Designing a nanobody against a Clostridium macro domain-containing protein

Target, a macro domain-containing protein from Clostridium sp.: MTEMDLIMDEYLQEHFVNNPERSFKRYVEHRINDLIMSGEFEHPYNIYKRGNIDRRVHSKLKKVGDRYRPTKAIALAYCIALGLTEEEAEDLLYLAGYHFEDACLNDQIVKCCLEQQVYSASVVNTYIYRFSEVYGMKPTLVGSFPREA

Starting nanobody, numbered sequentially along its chain: QVKLEESGGGLVQAGGSLRLSCAASERTSDIDMMAWFRQAPGAEREFVAVILTPVDYTYYADSVKGRFTISRDNAKVTVYLQMNNLKREDTAVYFCAVSEQVNPIDDPDLYDYWGQGTQVTVSS

In silico complex, binder last:
């Protein structure tokens, strides 16, 4: 074992293994719990449904844990499902390794919907279809579909 | 649990019109897509038209744009397909389909409930 192997091991123990940093999973689970405990929702199913989030996607999030990395489509769906403000959505996207891009039509549609407190992935996807057609682009929907995890 | 019943198919001369209806025999308030697909003999099922019910936007396959119109009644339990200026290539079994969320509109595997189909035959 080289000196560099020992240095790397110590560094990874401190900065990777014992990292106290928030995760996408923890953010999602804490926010779901807050929505249930506030009485705003009776069951997590109603939160998943408004984001077009398949129950198997949420089961995978629980199974994989703190290292879960969704697609951007799923991350945006959670932003909608959790009723996040734009600022809160930036935080959740960052935890998944994404950000809102100014030149991305879908990102602007999602941001506008969050600003207007429109928390429905079906409504967001309807606008994605409409404005992708207006601008001659291929639509890329938010949410999960049966073949995505 | 949602049952779909199509009607209105039949034999029509080219250039003619037909109006298809699809009634949901049991309601659900959770329908977000109501669509028509068609299948000609020896072909795969292909997308025809959809209404996205959250805001009632409509979309059409290129082959039917300007000739077909999808709509629904005021009670939101019946979807219609008005087919004008019919062509021989429109001959197919027409299927009604619905989904409880807005999915990719042209993927039949993403529709939750299907009707049994109604035959449309366009003659010379």
């Amino acid at each position: 074992m080289t000196e560099m192997d020992l240095i790397m091991d110590e560094y990874l123990q401190e900065h990777f293994v014992n990292n106290p940093e928030r995760s996408f999973k923890r953010y999602v689970e804490h926010r779901i719990n807050d929505l249930i405990m506030s009485g705003e929702f009776e069951h997590p199913y109603n939160i998943y449904k408004r984001g077009n989030i398949d129950r198997r996607v949420h089961s995978k999030l629980k199974k994989v844990g703190d290292r879960y990395r969704p697609t951007k489509a799923i991350a945006l769906a959670y932003c909608i499902a959790l009723g996040l403000t734009e600022e809160e959505a930036e935080d959740l996207l960052y935890l998944a390794g994404y950000h809102f891009e100014d030149a991305c039509l879908n990102d602007q549609i999602v941001k506008c919907c969050l600003e207007q407190q429109v928390y429905s992935a079906s409504v967001v996807n309807t606008y994605i279809y409409r404005f992708s057609e207006v601008y001659g682009m291929k639509p890329t929907l938010v949410g999960s579909f049966p073949r995505e995890a | 649990q949602v049952k779909l019943e199509e009607s209105g198919g039949g034999l029509v001369q080219a250039g003619g019109s037909l109006r298809l209806s699809c009634a949901a025999s049991e309601r659900t308030s959770d329908i977000d897509m109501m669509a028509w697909f068609r299948q000609a003999p020896g072909a795969e099922r292909e997308f025809v038209a959809v209404i996205l019910t959250p805001v009632d936007y409509t979309y059409y396959a290129d082959s039917v744009k300007g000739r077909f119109t999808i709509s629904r009644d005021n009670a939101k339990v019946t979807v219609y397909l008005q087919m004008n200026n019919l062509k021989r290539e429109d001959t197919a079994v027409y299927f009604c389909a619905v989904s409880e969320q807005v999915n990719p509109i042209d993927d039949p595997d993403l529709y939750d409930y299907w009707g049994q189909g109604t035959q449309v035959t366009v003659s010379s």

All structures and binding outcomes here are computational predictions, and none has been measured.

1. Could L52Y+Y59D strengthen binding, given that in the binder's CDR2 loop L52 rests on target T126 and Y129, while Y59 touches target Y129 and E133 and hydrogen-bonds to the R130 backbone? No, predicted binding falls sharply, and the starting design remains the incumbent. No reliable bound arrangement emerges. Crowding at 52 or a negative charge near target E133 could be responsible.

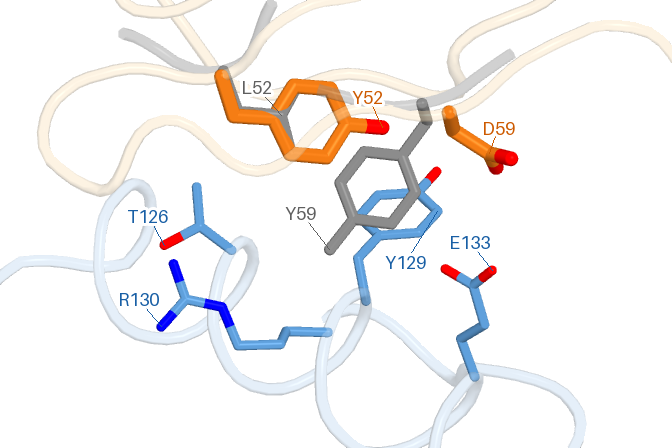
L52Y+Y59D, with old side chains gray, new ones orange, and target T126, Y129, R130 and E133 blue. These views use one predicted model apiece and draw its polar contacts as dashes; only those that persist from model to model count as bonds in the text.

2. Is binding gained or reduced with D30S, which replaces a CDR1 aspartate that only grazes target K49? Neither; predicted binding is about the same, and the incumbent stays. Serine grazes K49 too, suggesting that this peripheral charge contributes little.

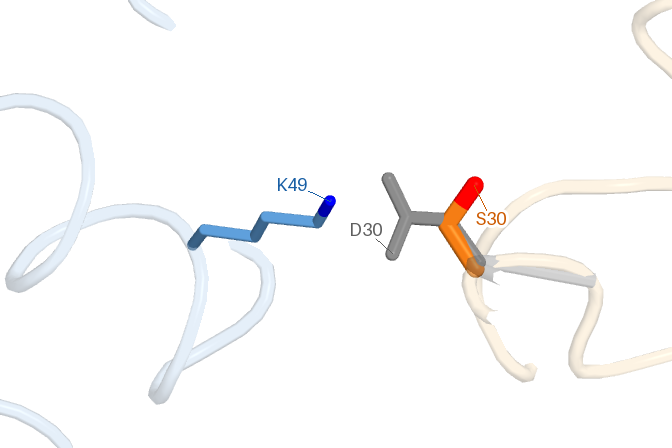
D30S beside target K49.

3. Is P54E enhancing, neutral or detrimental, where the CDR2 proline lies against target S122 and V123? Detrimental to predicted affinity, so it is dropped. Glutamate keeps only the V123 contact, and binder Y59 loses its hold on target Y129 and R130. A charged group probably suits this partly nonpolar patch poorly.

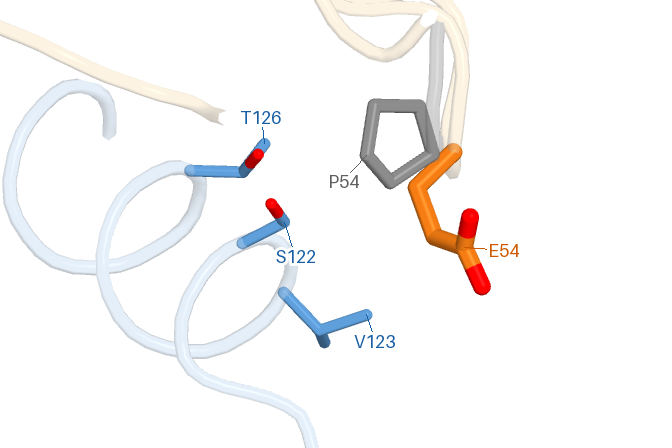
P54E with target S122, V123 and T126.

4. Could V55I boost binding, lengthening a CDR2 valine that sits on target T126? Yes, binding is predicted to improve, and this candidate becomes the incumbent. Isoleucine reaches target Y127 as well as T126. The extra nonpolar contact apparently outweighs the loss of binder Y59's hydrogen bond to the target R130 backbone.

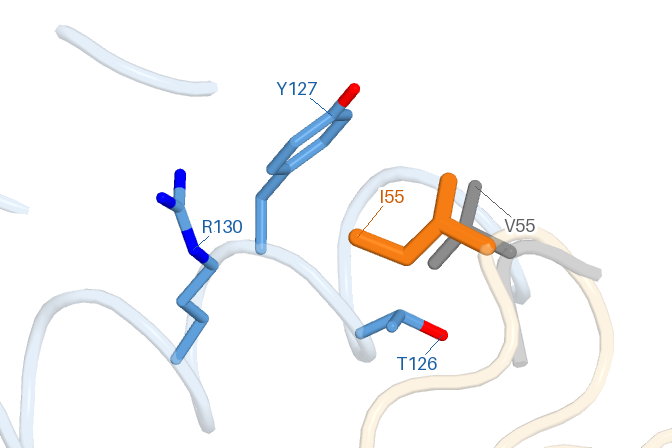
V55I with target T126, Y127 and R130.

5. Is binding gained or reduced with P54I+L110Q, where P54 meets target S122 and V123, and L110 in CDR3 leans on target P146? Gained, by prediction, and both replacements carry forward. Isoleucine keeps both of proline's contacts, while glutamine hydrogen-bonds to the P146 backbone. Binder I55 slips off target Y127. The new bond or a better nonpolar fit at 54 may explain the gain.

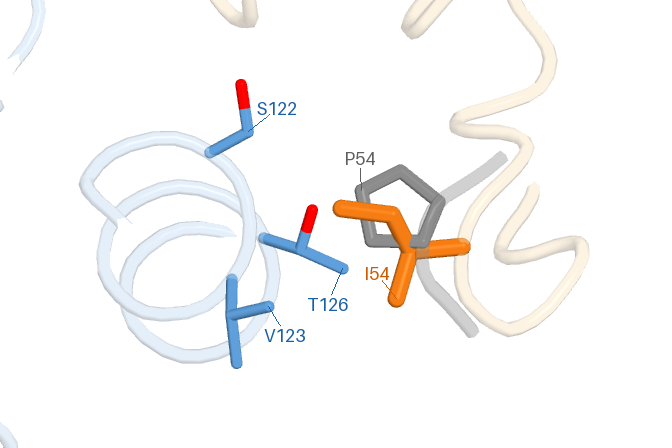
P54I with target S122, V123 and T126.

6. How does I55V+D109A affect affinity, when I55 contacts target T126 and D109 in CDR3 just brushes target P146? The predicted effect is detrimental, and the incumbent holds. Valine only skims target T126 and Y127, and alanine skims P146 and R147, although binder Y57 gains contact with target Y129. Looser packing at 55 is the likely cause, in keeping with candidate 4.

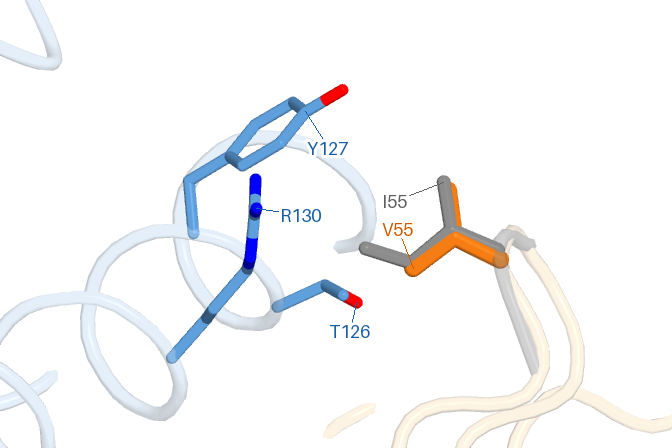
I55V with target T126, Y127 and R130.

7. Could I105W+D109L tighten binding, where I105 in CDR3 holds target Y129 through packing and a backbone hydrogen bond, and D109 brushes target P146? Yes, modelled binding improves, making this the incumbent. Tryptophan keeps both interactions, while leucine lightly touches target P146, R147 and E148. Binder N103 adds a backbone hydrogen bond to target Y129, and binder I55 regains target Y127. The pair may seat the loops better, but neither replacement is tested alone.

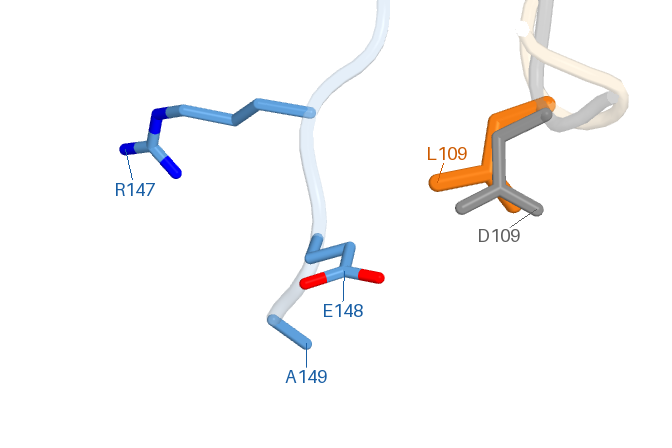
D109L with target R147, E148 and A149.

8. Is binding gained or reduced with Q101H, whose CDR3 glutamine touches target N52 and hydrogen-bonds to the target K49 backbone? Neither; computed binding stays roughly level, and Q101 is kept. Histidine retains the N52 contact without the hydrogen bond, which suggests that this bond is dispensable.

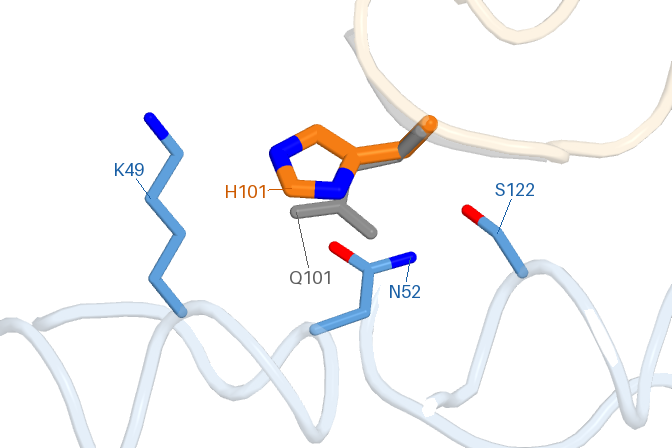
Q101H with target K49, N52 and S122.

9. Binder Y57 in CDR2 lies on target R130 and hydrogen-bonds to E133. Binder V102 in CDR3 nestles among target S122, N125 and Y129, its backbone bonding to the first two. Is Y57E+V102N enhancing, neutral or detrimental? Strongly detrimental in the prediction, so it is discarded. The complex has no dependable structure to inspect. Glutamate may repel target E133, and asparagine may be too polar for valine's niche.

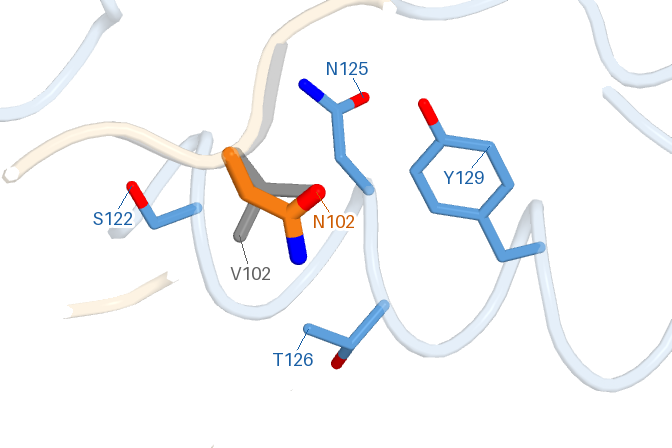
V102N with target S122, N125, T126 and Y129.

10. Could Y57N+L109N boost binding, where Y57 engages target R130 and E133, and L109 skims target P146 through E148? No, binding is expected to weaken, and the incumbent stands. Binder N57 only grazes target T126, Y129 and R130, and binder L52 leaves T126. Binder N109 hydrogen-bonds to the target R147 backbone and binder Q110 settles against target P146, but these gains probably cannot repay the lost tyrosine contacts.

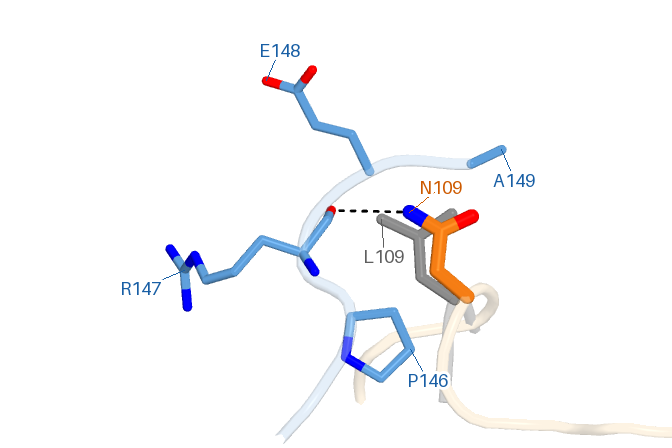
L109N with target P146, R147, E148 and A149.

11. Is binding gained or reduced with Y59W, now that the tyrosine makes only faint contact with target E133? Neither; predicted binding is essentially unchanged, and Y59 stays. Tryptophan presses more fully against E133, but a larger ring beside this charged side chain seems to offer little.

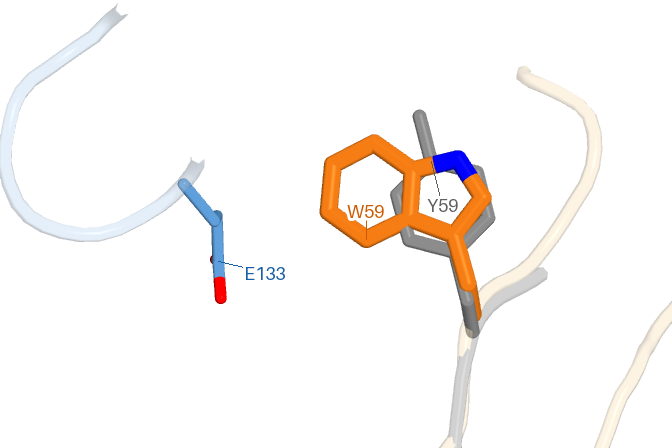
Y59W beside target E133.

12. How does W105I+Q110L affect affinity, restoring the starting residues where W105 holds target Y129 and Q110 bonds to the target P146 backbone? It lowers predicted affinity and is not kept. Isoleucine preserves the direct Y129 interactions, but leucine merely brushes target F145 and P146. Binder N103 loses its backbone bond to target Y129. The two lost hydrogen bonds may outweigh what returns: binder Y59 against target Y129, and a bond from the binder V102 backbone to target N52.

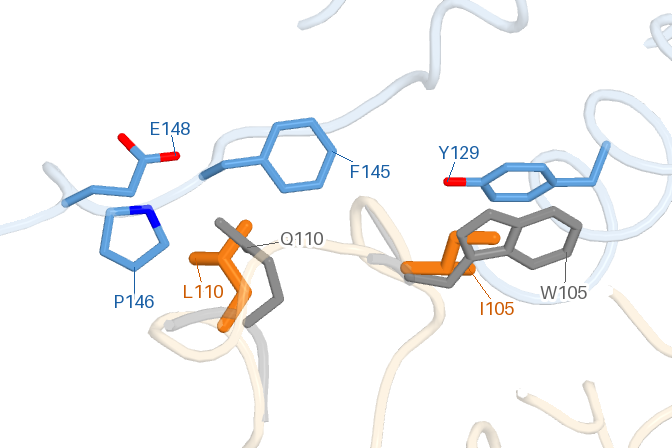
W105I+Q110L with target Y129, F145, P146 and E148.

13. Could S29V+E100D strengthen binding, where S29 in CDR1 has no lasting target contact and E100 in CDR3 forms a salt bridge with target K49? No, modelled binding stays about level, and the incumbent remains. Valine finds no stable partner either, and aspartate keeps the bridge. The flexible lysine apparently accommodates either length of acid.

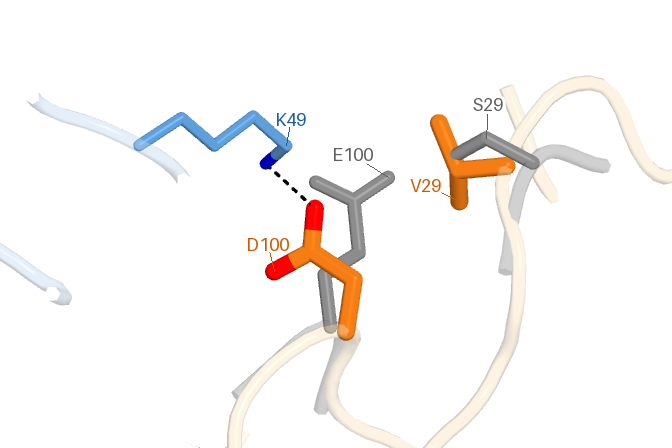
S29V+E100D with target K49.

14. Is binding gained or reduced with I55A, trimming the side chain that spans target T126 and Y127? Reduced, according to the prediction, so I55 stays. Alanine makes no consistent contact with the target, probably because it is too short to reach the helix.

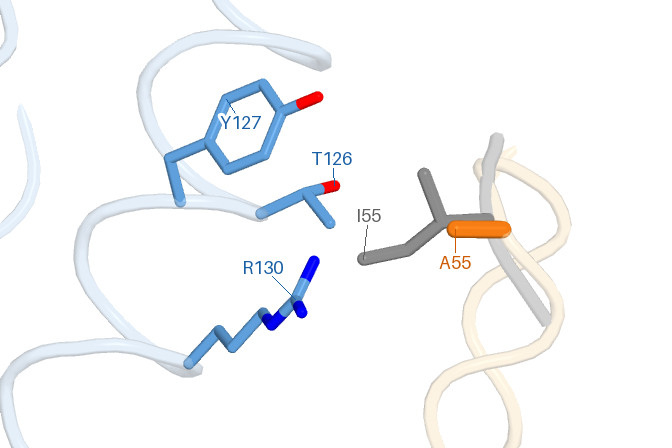
I55A with target T126, Y127 and R130.

15. Is Y57W+Q101T enhancing, neutral or detrimental, where Y57 meets target R130 and E133, and Q101 meets target N52 and the K49 backbone? Detrimental to computed affinity, and the incumbent holds. Tryptophan lies against target Y129, R130 and E133 and keeps the E133 hydrogen bond. Threonine retains N52 but loses the K49 bond. Histidine loses that bond without evident cost in candidate 8, so the contacts do not explain this decline.

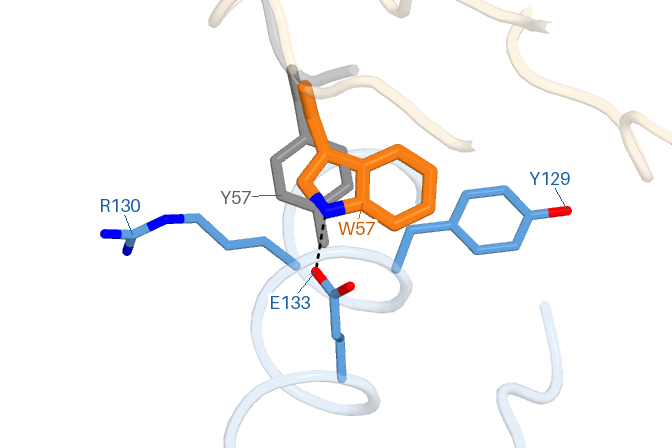
Y57W with target Y129, R130 and E133.

16. Could P104A boost binding, replacing a CDR3 proline that fits against target L141 and F145? No, predicted binding drops, and proline is retained. Alanine only grazes target Y129 and L141, and binder Q110 loses its bond to target P146, although binder Q101 and V102 gain hydrogen bonds to target N52. Proline probably both covers the hydrophobic patch and holds the loop in shape.

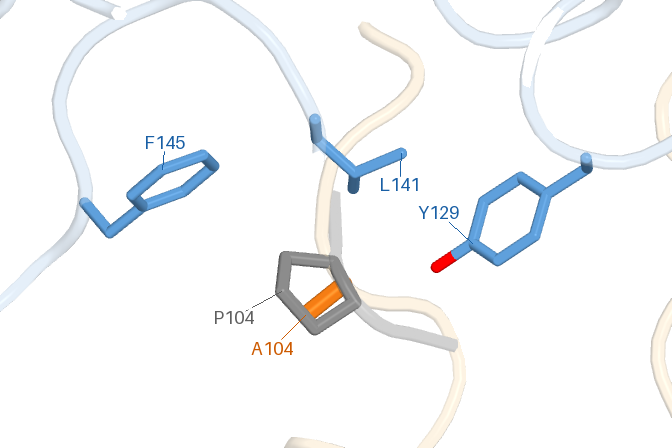
P104A with target Y129, L141 and F145.

17. Is binding gained or reduced with I54E+I55V, where I54 covers target S122 and V123, and I55 covers target T126 and Y127? Greatly reduced in the prediction, so both isoleucines stay. Glutamate keeps only V123, valine keeps only T126, and binder L52 loses target Y129. Together the replacements probably loosen CDR2 along the helix, consistent with candidates 3 and 4.

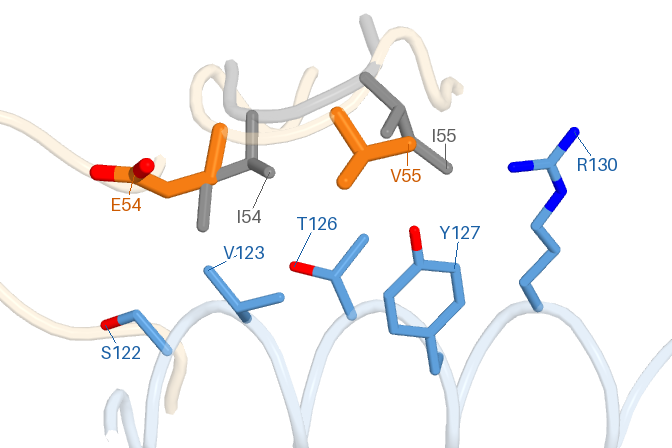
I54E+I55V with target S122, V123, T126, Y127 and R130.

18. How does I55L+E100S affect affinity, when I55 rests on target T126 and Y127, and E100 pairs with target K49? The predicted effect is detrimental, and the incumbent stands. Leucine keeps only Y127, while serine loses the salt bridge and just brushes target S122. Binder I54 picks up target T126, but binder L52 and Q101 lose target Y129 and K49, respectively. Altered branching, the missing charge or both could be responsible.

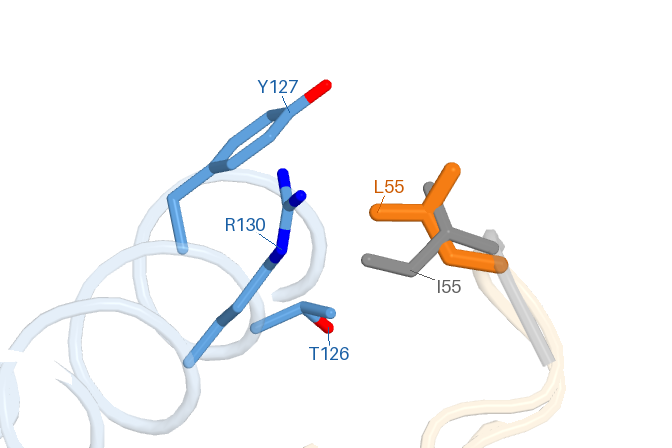
I55L with target T126, Y127 and R130.

The best design is candidate 7, which carries P54I+V55I+I105W+D109L+L110Q. It is predicted to bind far better than the starting nanobody, with a confidently modelled interface.

Its sequence: QVKLEESGGGLVQAGGSLRLSCAASERTSDIDMMAWFRQAPGAEREFVAVILTIIDYTYYADSVKGRFTISRDNAKVTVYLQMNNLKREDTAVYFCAVSEQVNPWDDPLQYDYWGQGTQVTVSS

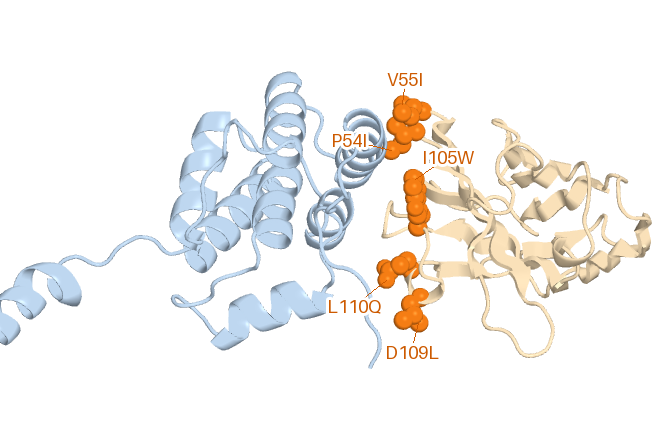
The whole final complex, with the target pale blue, the binder pale orange and side chains that differ from the start as orange spheres.

The predictions favor close, mostly nonpolar packing along the target helix from S122 to E133. In binder CDR2, that means L52 against target T126 and Y129, I54 against S122 and V123, and I55 against T126 and Y127. Isoleucine at 55 has the clearest support, beating both valine and alanine in single replacements. Tyrosine at binder 57 supplies a ring for target R130 and a hydrogen bond for E133.

In binder CDR3, the predictions favor an acid at 100 for target K49, valine at 102 among target S122, N125 and Y129, and proline at 104 on target L141 and F145. They also favor tryptophan at 105 on target Y129 and glutamine at 110 for the target P146 backbone. Of these five positions, only 104 is tested alone. Binder positions 29, 30, 59 and 101 tolerate some change without predicted gain.

The changes to avoid are glutamate at binder 54, smaller side chains at 55 or 104, and the pairs L52Y+Y59D and Y57E+V102N, each of which trades a CDR2 tyrosine for an acid near target E133.